Our target was a bacterial DNA polymerase beta domain protein region.

Target sequence: MLTQEQILSLLRRNKAYLCHEYGVKTIGIFGSYAKGCATEESDVDVLVEFERPIGFRFVEFAEYLEKLLGRHVDVLTPAGVQGIRMAAVAMDIAGSVVCV

Starting nanobody, numbered sequentially along the chain: QVQLVESGGGSVQAGGSLRLSCAASGNISRISRAGWFRQAPGKEREGVAALFKVSGEGYYADSVKGRFTVSLDNAKNTVYLQMNSLKPEDTALYYCAAKEPRPIVTPESSVRFDYWGQGTQVTVSA

Here is the predicted structure of the unmutated complex.
């Protein structure tokens, strides 16, 4: 099973590429992998901040992460978190982030 | 097994609006991402808009940003593309696409979208 440490290691090793190619400023995980309660069925939840919006390339970025991690990835930005209607969900995300 | 059916295409004059719909049917339980693509004659298919369900955020090609809005009605498994301020350059066959969440992704199974519709024509006259 993929572990939190393995995910963070993969992201860390690839952070220079993500910064250069997509303009990633910060990247971290949240959700079950960040909380230590992931199962083999769990998606990897990623929070990313870009230096500038990347438009439709956001789809390409998400695909890159899925290929890198071998798991389906849900990708959020800070703006996406602010758009979540349920405040409890937004607060849980903010409180669980593990940055690379 | 899963089918995507586009509707709402047609002819409109420049400056007009159209709303495309994409209904998902079959044994798809969830859509994690939805997208709209288009292909004009003699051109390659291009991404237009994508919706990531988790945030509800849409991501757009520069050529349509501010004019098009993608949305999802999760209860109906239906994706919409609201197209405003249409231009002749928007004339194309429009395809919807959808991605299901999967726990395991391999290089061979790593695709932008799992399911594609057959397309609906949008024609914008000057």
């Amino acid at each position: 099973m993929l572990t939190q440490e393995q995910i963070l290691s993969l992201l860390r090793r690839n952070k220079a590429y993500l910064c250069h190619e997509y303009g990633v400023k910060t990247i971290g995980i949240f959700g079950s992998y960040a909380k230590g309660c992931a199962t083999e069925e769990s998606d990897v939840d990623v929070l990313v901040e870009f230096e500038r919006p990347i438009g439709f390339r956001f789809v390409e970025f998400a695909e890159y992460l899925e290929k890198l991690l071998g798991r389906h990835v849900d990708v959020l930005t800070p703006a996406g978190v602010q758009g979540i209607r349920m405040a409890a969900v937004a607060m849980d995300i903010a409180g669980s982030v593990v940055c690379v | 097994q899963v089918q995507l059916v586009e509707s709402g295409g047609g002819s409109v004059q420049a400056g007009g609006s159209l709303r495309l719909s994409c209904a998902a049917s079959g044994n798809i339980s969830r859509i994690s991402r939805a997208g709209w693509f288009r292909q004009a004659p003699g051109k390659e298919r291009e991404g237009v808009a994508a919706l990531f369900k988790v945030s509800g955020e849409g991501y757009y090609a520069d050529s349509v940003k501010g004019r098009f809005t993608v949305s999802l009605d999760n209860a109906k498994n239906t994706v919409y593309l609201q197209m405003n301020s249409l231009k002749p350059e928007d004339t194309a066959l429009y395809y919807c696409a959808a991605k299901e969440p999967r726990p395991i992704v391999t290089p061979e199974s790593s695709v932008r979208f799992d399911y594609w519709g057959q397309g609906t024509q949008v024609t914008v006259s000057a």

All structures and binding effects here were predicted by a model, and experiments might show something different.

## Design 1: A50K

We assessed A50K, and the binder was predicted to fall far short of the starting nanobody, our first baseline. Ala50, in the binder's CDR2, had rested against target Phe56. With lysine there, the model found no reliable placement for the binder. A long, charged side chain probably fitted poorly where a methyl group had met an aromatic ring.

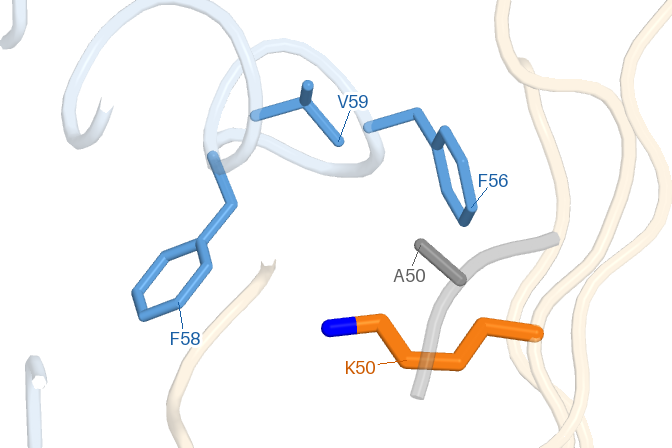
A50K is shown near target Phe56, Phe58 and Val59, with the old side chain in gray, the new one in orange and the target residues in blue. In every panel, a dashed line is a polar contact in that particular model; the discussion ignores those that don't recur across predictions.

## Design 2: S32Y

The predicted effect of S32Y on binding was detrimental. Ser32, in CDR1, had hydrogen-bonded to target His72. Tyrosine lay against target His72 and Asp74 and hydrogen-bonded to Asp74 and the Val73 backbone. But binder Arg102 lost its backbone bond to target His72, and binder Ile104 left target Arg71. The larger ring may have won its contacts at the expense of CDR3.

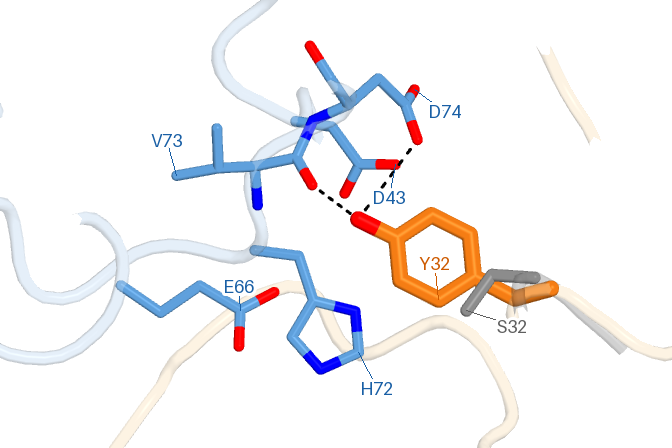
S32Y is shown with target His72, Val73 and Asp74.

## Design 3: P101K

When P101K was introduced, the modelled complex was tighter. Pro101, in CDR3, had leaned on target His72. Lysine kept that contact and added a salt bridge to target Asp43, a plausible source of the gain: its hydrocarbon stem can pack while its charged tip reaches an acid. This design became the baseline.

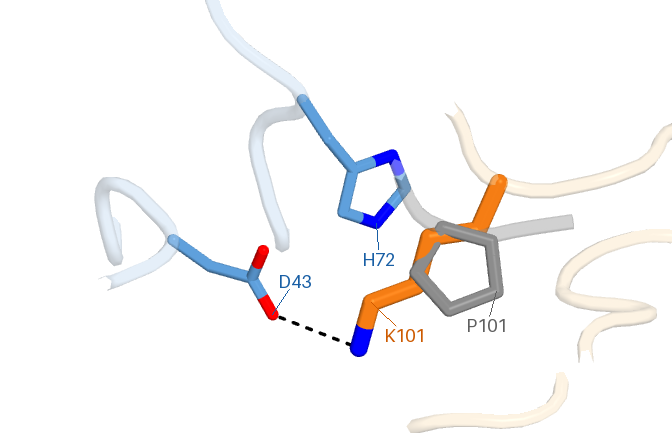
P101K appears beside target Asp43 and His72.

## Design 4: R33H and K101Q

We assessed R33H with K101Q, and the prediction put the binder far below the baseline. Arg33, in CDR1, had formed a salt bridge to target Glu66 and a hydrogen bond to the target's Val73 backbone, while binder Lys101 had paired with target Asp43. No dependable complex emerged for the variant. Removing positive charges that faced acids was a likely cause, though we could not apportion it between the edits.

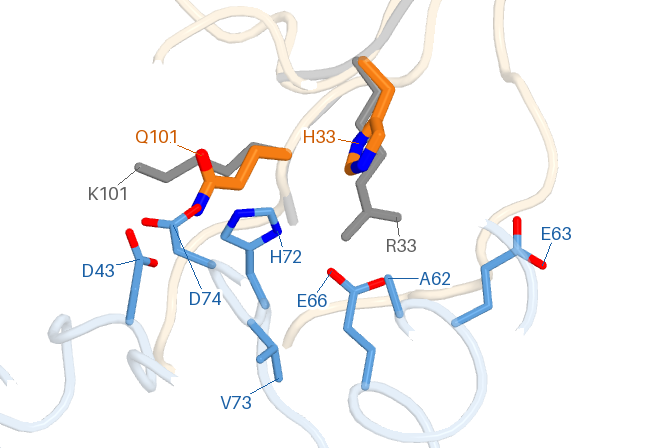
R33H and K101Q are overlaid on the earlier pose, near target Asp43, Glu66, His72 and Val73.

## Design 5: F52W and I104V

The computed effect of F52W with I104V was neutral. In CDR2, tryptophan covered the same hydrophobic patch as phenylalanine, target Phe58, Val59 and Ala62, and added a hydrogen bond to the target's Val75 backbone. In CDR3, the shorter valine gave up target Arg71 and only grazed Gly70. Binder Pro103 gained a backbone hydrogen bond to target Arg71, while binder Val54 lost target Asp74. Gains and losses may have cancelled, and neither edit was kept.

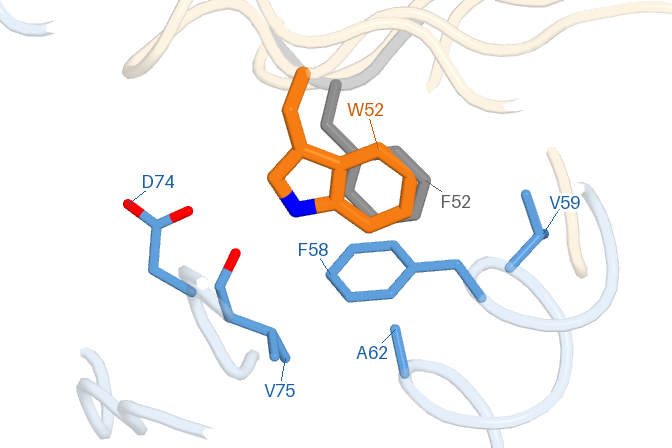
F52W is shown among target Phe58, Val59, Ala62 and Val75.

## Design 6: R33E and Y59R

When R33E and Y59R were introduced, the predicted complex was far weaker. The model could not settle on a pose, so we had only the old contacts to reason from. R33E put a negative charge where the binder had paired with target Glu66, inviting repulsion. Y59R, in CDR2, replaced a ring that had lain against target Phe58 with a flexible, charged chain. Either could have done the damage.

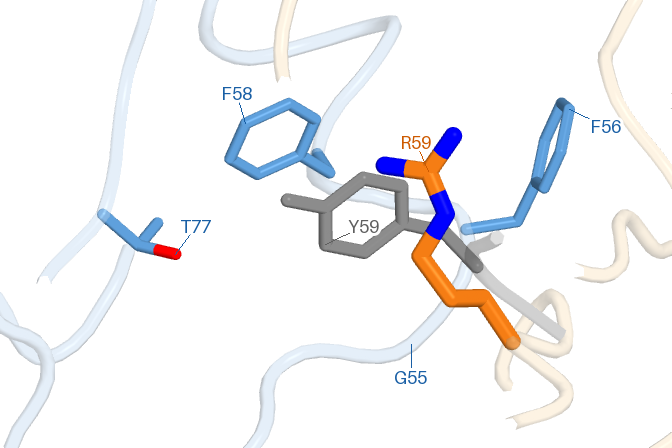
Y59R appears with target Gly55, Phe56, Phe58 and Thr77.

## Design 7: V111S

We assessed V111S, and the binder was predicted to perform like the baseline. Val111, in CDR3, had only brushed target Glu63, and serine did the same. With so little contact, exchanging a greasy side chain for a small polar one apparently mattered little. Valine stayed.

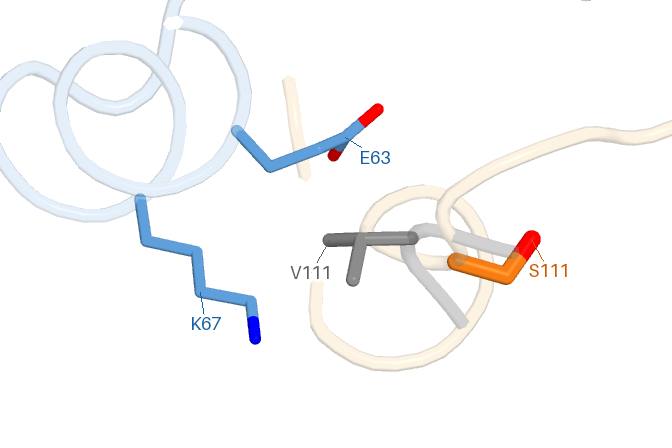
V111S is shown with target Glu63 and Lys67.

## Design 8: V54M and V105K

The modelled effect of V54M with V105K was neutral. Methionine, in CDR2, touched target Asp74 and Leu76 as valine had. In CDR3, Val105 had nestled against target Glu66, Gly70 and Arg71, with a backbone bond to Gly70, whereas lysine made no lasting contact. Binder Arg102 also lost its backbone bond to target His72.

In possible compensation, binder Ser32 bonded to target His72, binder Lys101 paired with target Asp74, and binder Ile104 met target Glu66. The baseline stood.

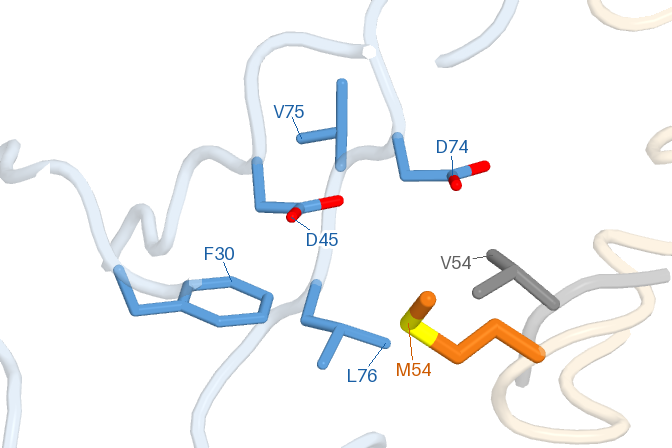
V54M appears near target Asp74, Val75 and Leu76.

## Design 9: A50I and V105T

With A50I and V105T in place, the computed complex was weaker. Binder Ile50 reached target Val59 as well as Phe56, but the binder's framework residue Phe37 lost contact with that phenylalanine, which suggested crowding. Binder Thr105 held none of valine's contacts. As in the previous design, target His72 traded its bond with binder Arg102 for one with Ser32, and binder Ile104 met target Glu66. That resemblance cast suspicion on A50I without isolating it.

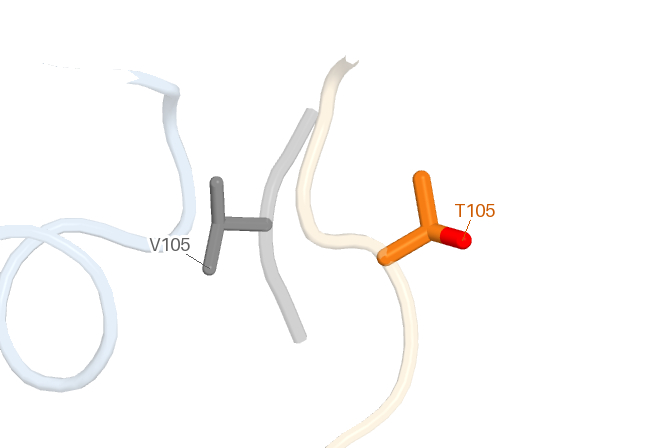
V105T is shown with the old binder laid onto the new pose and no target residue near enough to draw.

## Design 10: P103H

We assessed P103H, and the binder was predicted to outperform the baseline. There, Pro103 in CDR3 had only skimmed target Gly70, Arg71 and His72. Histidine hydrogen-bonded to the target's Glu40 backbone, lay against Glu41 and made a backbone-to-backbone bond with His72.

Unlike proline, histidine offers both a backbone NH and a polar ring, which probably helped it link these target loops. Binder Arg33 lost its bond to the target's Val73 backbone, apparently an affordable cost. P103H joined P101K in the baseline.

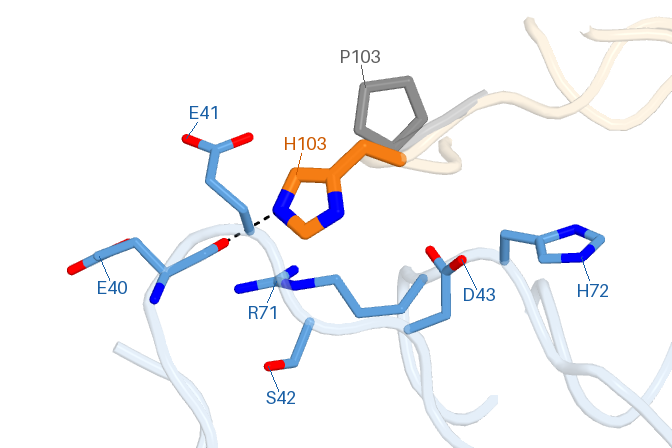
P103H is shown with target Glu40, Glu41, Arg71 and His72.

## Design 11: I104Y

The predicted effect of I104Y was neutral. Tyrosine preserved this CDR3 position's packing against target Arg71 and added a hydrogen bond to target Glu40, while binder His103 also reached Arg71. The extra contacts brought no clear benefit, perhaps because the new bond merely replaced bonds to water. Isoleucine stayed.

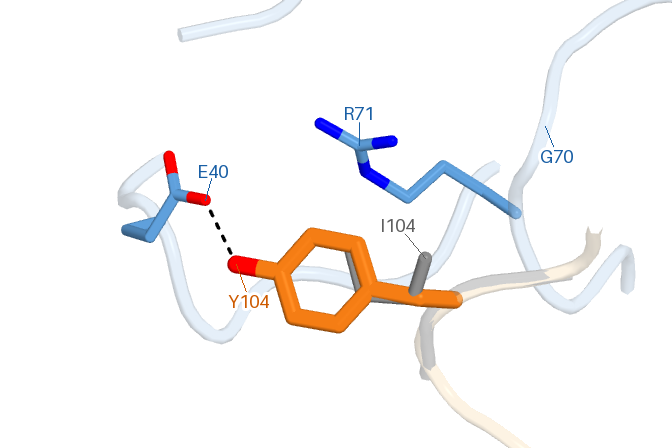
I104Y appears beside target Glu40, Gly70 and Arg71.

## Design 12: S55D

When S55D was introduced, the modelled complex was about as tight as before. Ser55, in CDR2, had touched target Gly80, and aspartate extended that contact to target Leu76. Its charge found no salt-bridge partner, which may explain why little changed. The edit was not carried forward.

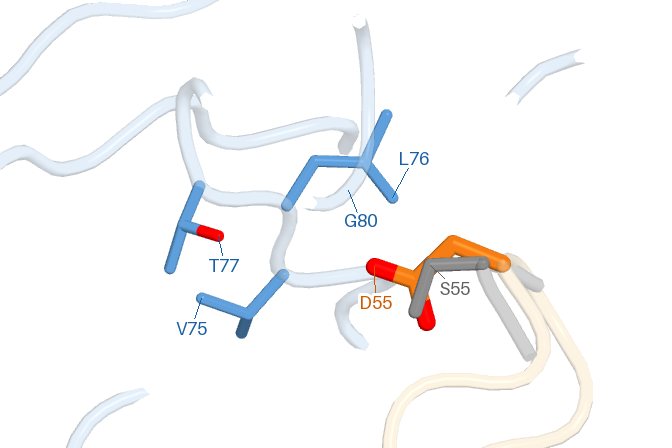
S55D is shown near target Leu76, Thr77 and Gly80.

## Design 13: S109D

We assessed S109D, and predicted binding roughly matched the baseline. Ser109, in CDR3, had made no consistent contact with the target. Aspartate came just within reach of target Lys67, but these opposite charges seemed too loosely associated to help. The baseline was unchanged.

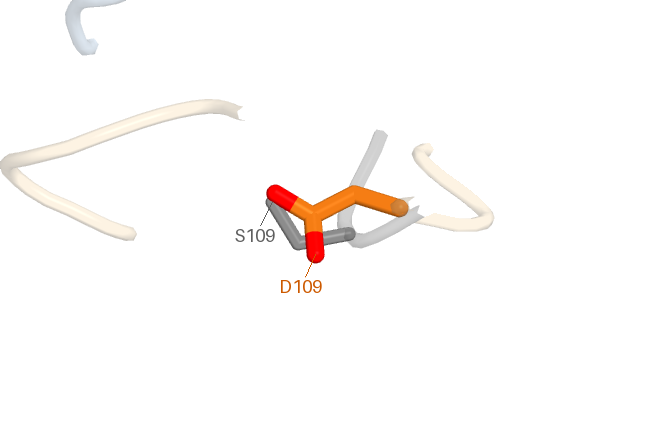
S109D is shown with no target residue close enough to include.

## Design 14: Y59D

The computed effect of Y59D was severely detrimental. Binder Tyr59 had packed against target Phe58, and with aspartate the model no longer placed the binder with confidence. This time the position was edited alone, so the loss could be assigned to it. A short, strongly hydrated acid was presumably a poor partner for an aromatic surface.

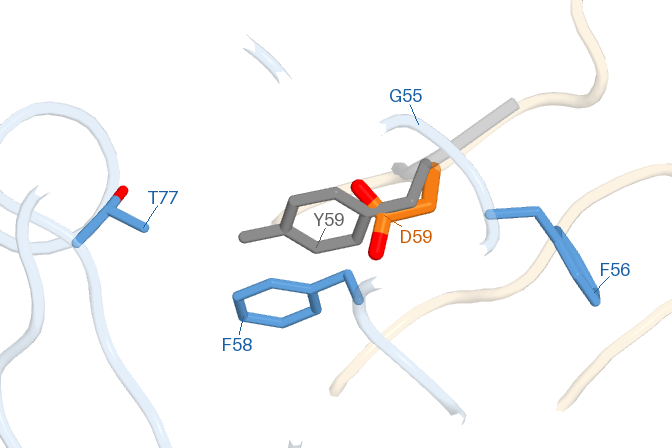
Y59D appears with target Gly55, Phe56, Phe58 and Thr77.

## Design 15: Y59I and R112D

When Y59I and R112D went in together, the predicted complex was far weaker. Isoleucine still touched target Phe58 and also reached Phe56. In CDR3, Arg112 had lain along target Val59 and Glu63, with a backbone hydrogen bond to the latter. Aspartate lost these contacts, plausibly repelled by the glutamate.

Other contacts shifted: binder Val54 left target Leu76, and target Lys67 exchanged binder Ser110 for Val105 and Pro107. We could not separate the cost of reversing the charge from that of removing the ring.

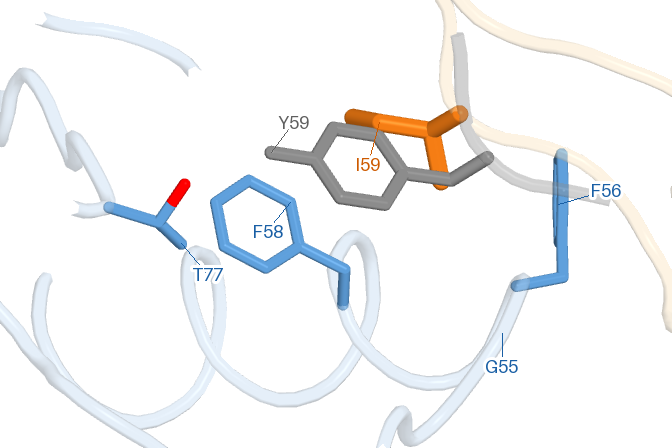
Y59I is shown near target Phe56 and Phe58.

## Design 16: Y59G

We assessed Y59G, and the binder was predicted to underperform the baseline by a wide margin. Without a side chain, the position lost target Phe58 and scarcely met Gly55 and Phe56. Its CDR2 neighbours rearranged their contacts: Glu57 met target Phe58, Ser55 bonded to the target's Val75 backbone, and packing against target Leu76 and Gly80 was lost. Since glycine added no charge, the result suggested that the tyrosine itself mattered, perhaps also as a support for the loop.

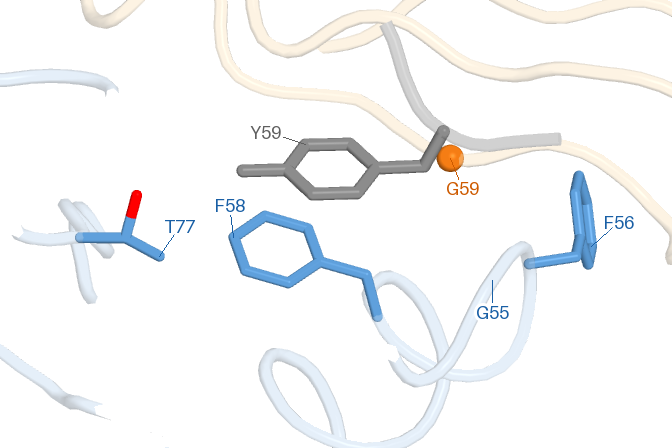
Y59G appears near target Gly55, Phe56 and Phe58.

## Design 17: E57P and Y59H

The modelled effect of E57P with Y59H was detrimental. Glu57, in CDR2, had hydrogen-bonded to target Thr77 and the Gly80 backbone while resting against Ala79 and Gly80. Proline, lacking a polar side chain, kept only a faint touch on Gly80, and binder Ser55 lost that residue. Binder His59 still met target Phe58. Retaining a ring may have limited the harm, but either edit could have contributed to it.

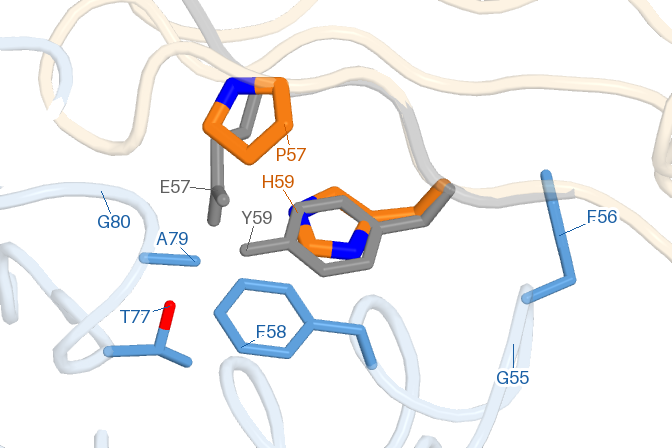
E57P and Y59H are shown with target Phe58, Thr77, Ala79 and Gly80.

## Design 18: V111K and F113Y

When V111K and F113Y were introduced in CDR3, the computed complex was much weaker. Lysine made fuller contact with target Glu63 than valine had, though without a salt bridge. Tyrosine lost phenylalanine's light touch on target Val59, and binder Ser55 left target Gly80. These modest changes did not explain so large a drop.

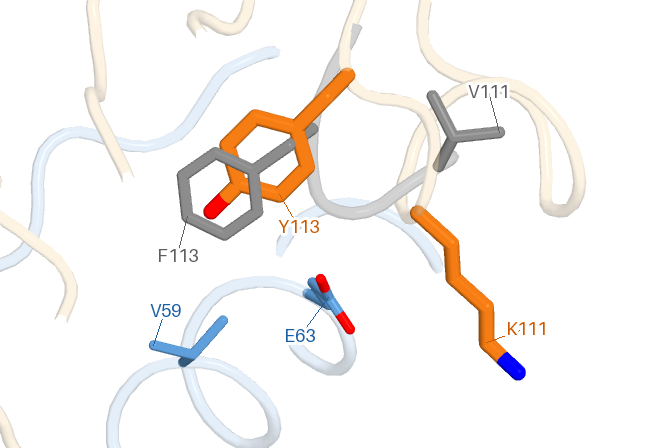
V111K and F113Y appear with target Val59 and Glu63.

## Design 19: V54Y and R112L

We assessed V54Y with R112L, and the binder outperformed the baseline in the prediction. In CDR2, tyrosine offered a broader surface to valine's partners, target Asp74 and Leu76. In CDR3, leucine lost arginine's backbone hydrogen bond but packed along the target helix at Val59, Glu60 and Glu63.

Binder Arg33 switched its salt bridge from target Glu66 to Glu63 and met Val59, binder Lys99 also paired with target Glu63, and binder Ser55 left target Gly80. Better packing and rearranged charge pairs may both have helped, but neither edit was tested alone. Both were kept.

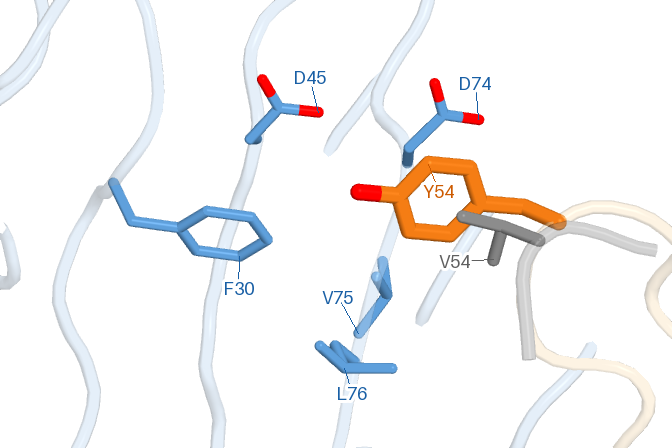
V54Y is shown near target Asp74, Val75 and Leu76.

## What the predictions favored

The best design overall carried V54Y, P101K, P103H and R112L. It was predicted to bind far better than the starting nanobody, with a confidently modelled interface.

Final sequence: QVQLVESGGGSVQAGGSLRLSCAASGNISRISRAGWFRQAPGKEREGVAALFKYSGEGYYADSVKGRFTVSLDNAKNTVYLQMNSLKPEDTALYYCAAKEKRHIVTPESSVLFDYWGQGTQVTVSA

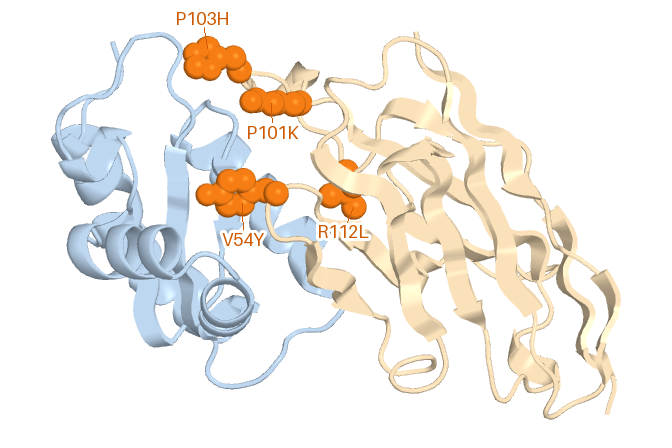
The whole final complex is shown with the target in pale blue, the binder in pale orange and the side chains changed from the start as orange spheres.

So what did this target want? First, the predictions favored a close hydrophobic fit over target Phe56, Phe58, Val59 and Ala62. The binder supplied a small Ala50 and aromatic Phe37, Phe52 and Tyr59, alongside a backbone bond from Tyr60. Every design that enlarged Ala50 or replaced Tyr59 fared worse, while tryptophan at 52 was tolerated in a paired edit.

Second, they favored positive charges facing the target's acids: binder Lys101 at target Asp43, and binder Arg33 and Lys99 at the helix bearing target Glu63 and Glu66. Binder position 112 did not need a charge, since leucine there, together with tyrosine at 54, improved predicted binding.

Third, they favored hydrogen bonds to the target's loops. Binder His103 linked target Glu40 and His72, the backbones of binder Arg102 and Val105 held target His72 and Gly70, and binder Glu57 engaged target Thr77.

On the binder, the predictions argued against bulk at 50, tyrosine at 32, losing the ring at 59 and combining V111K with F113Y. Less directly, through paired edits, they argued against removing Arg33 or placing an acid at 112. Extra contacts at 55 and 104 brought no clear gain, and the favored designs were those that improved packing or polar pairing while preserving the aromatic contacts and the backbone bonds of Arg102 and Val105.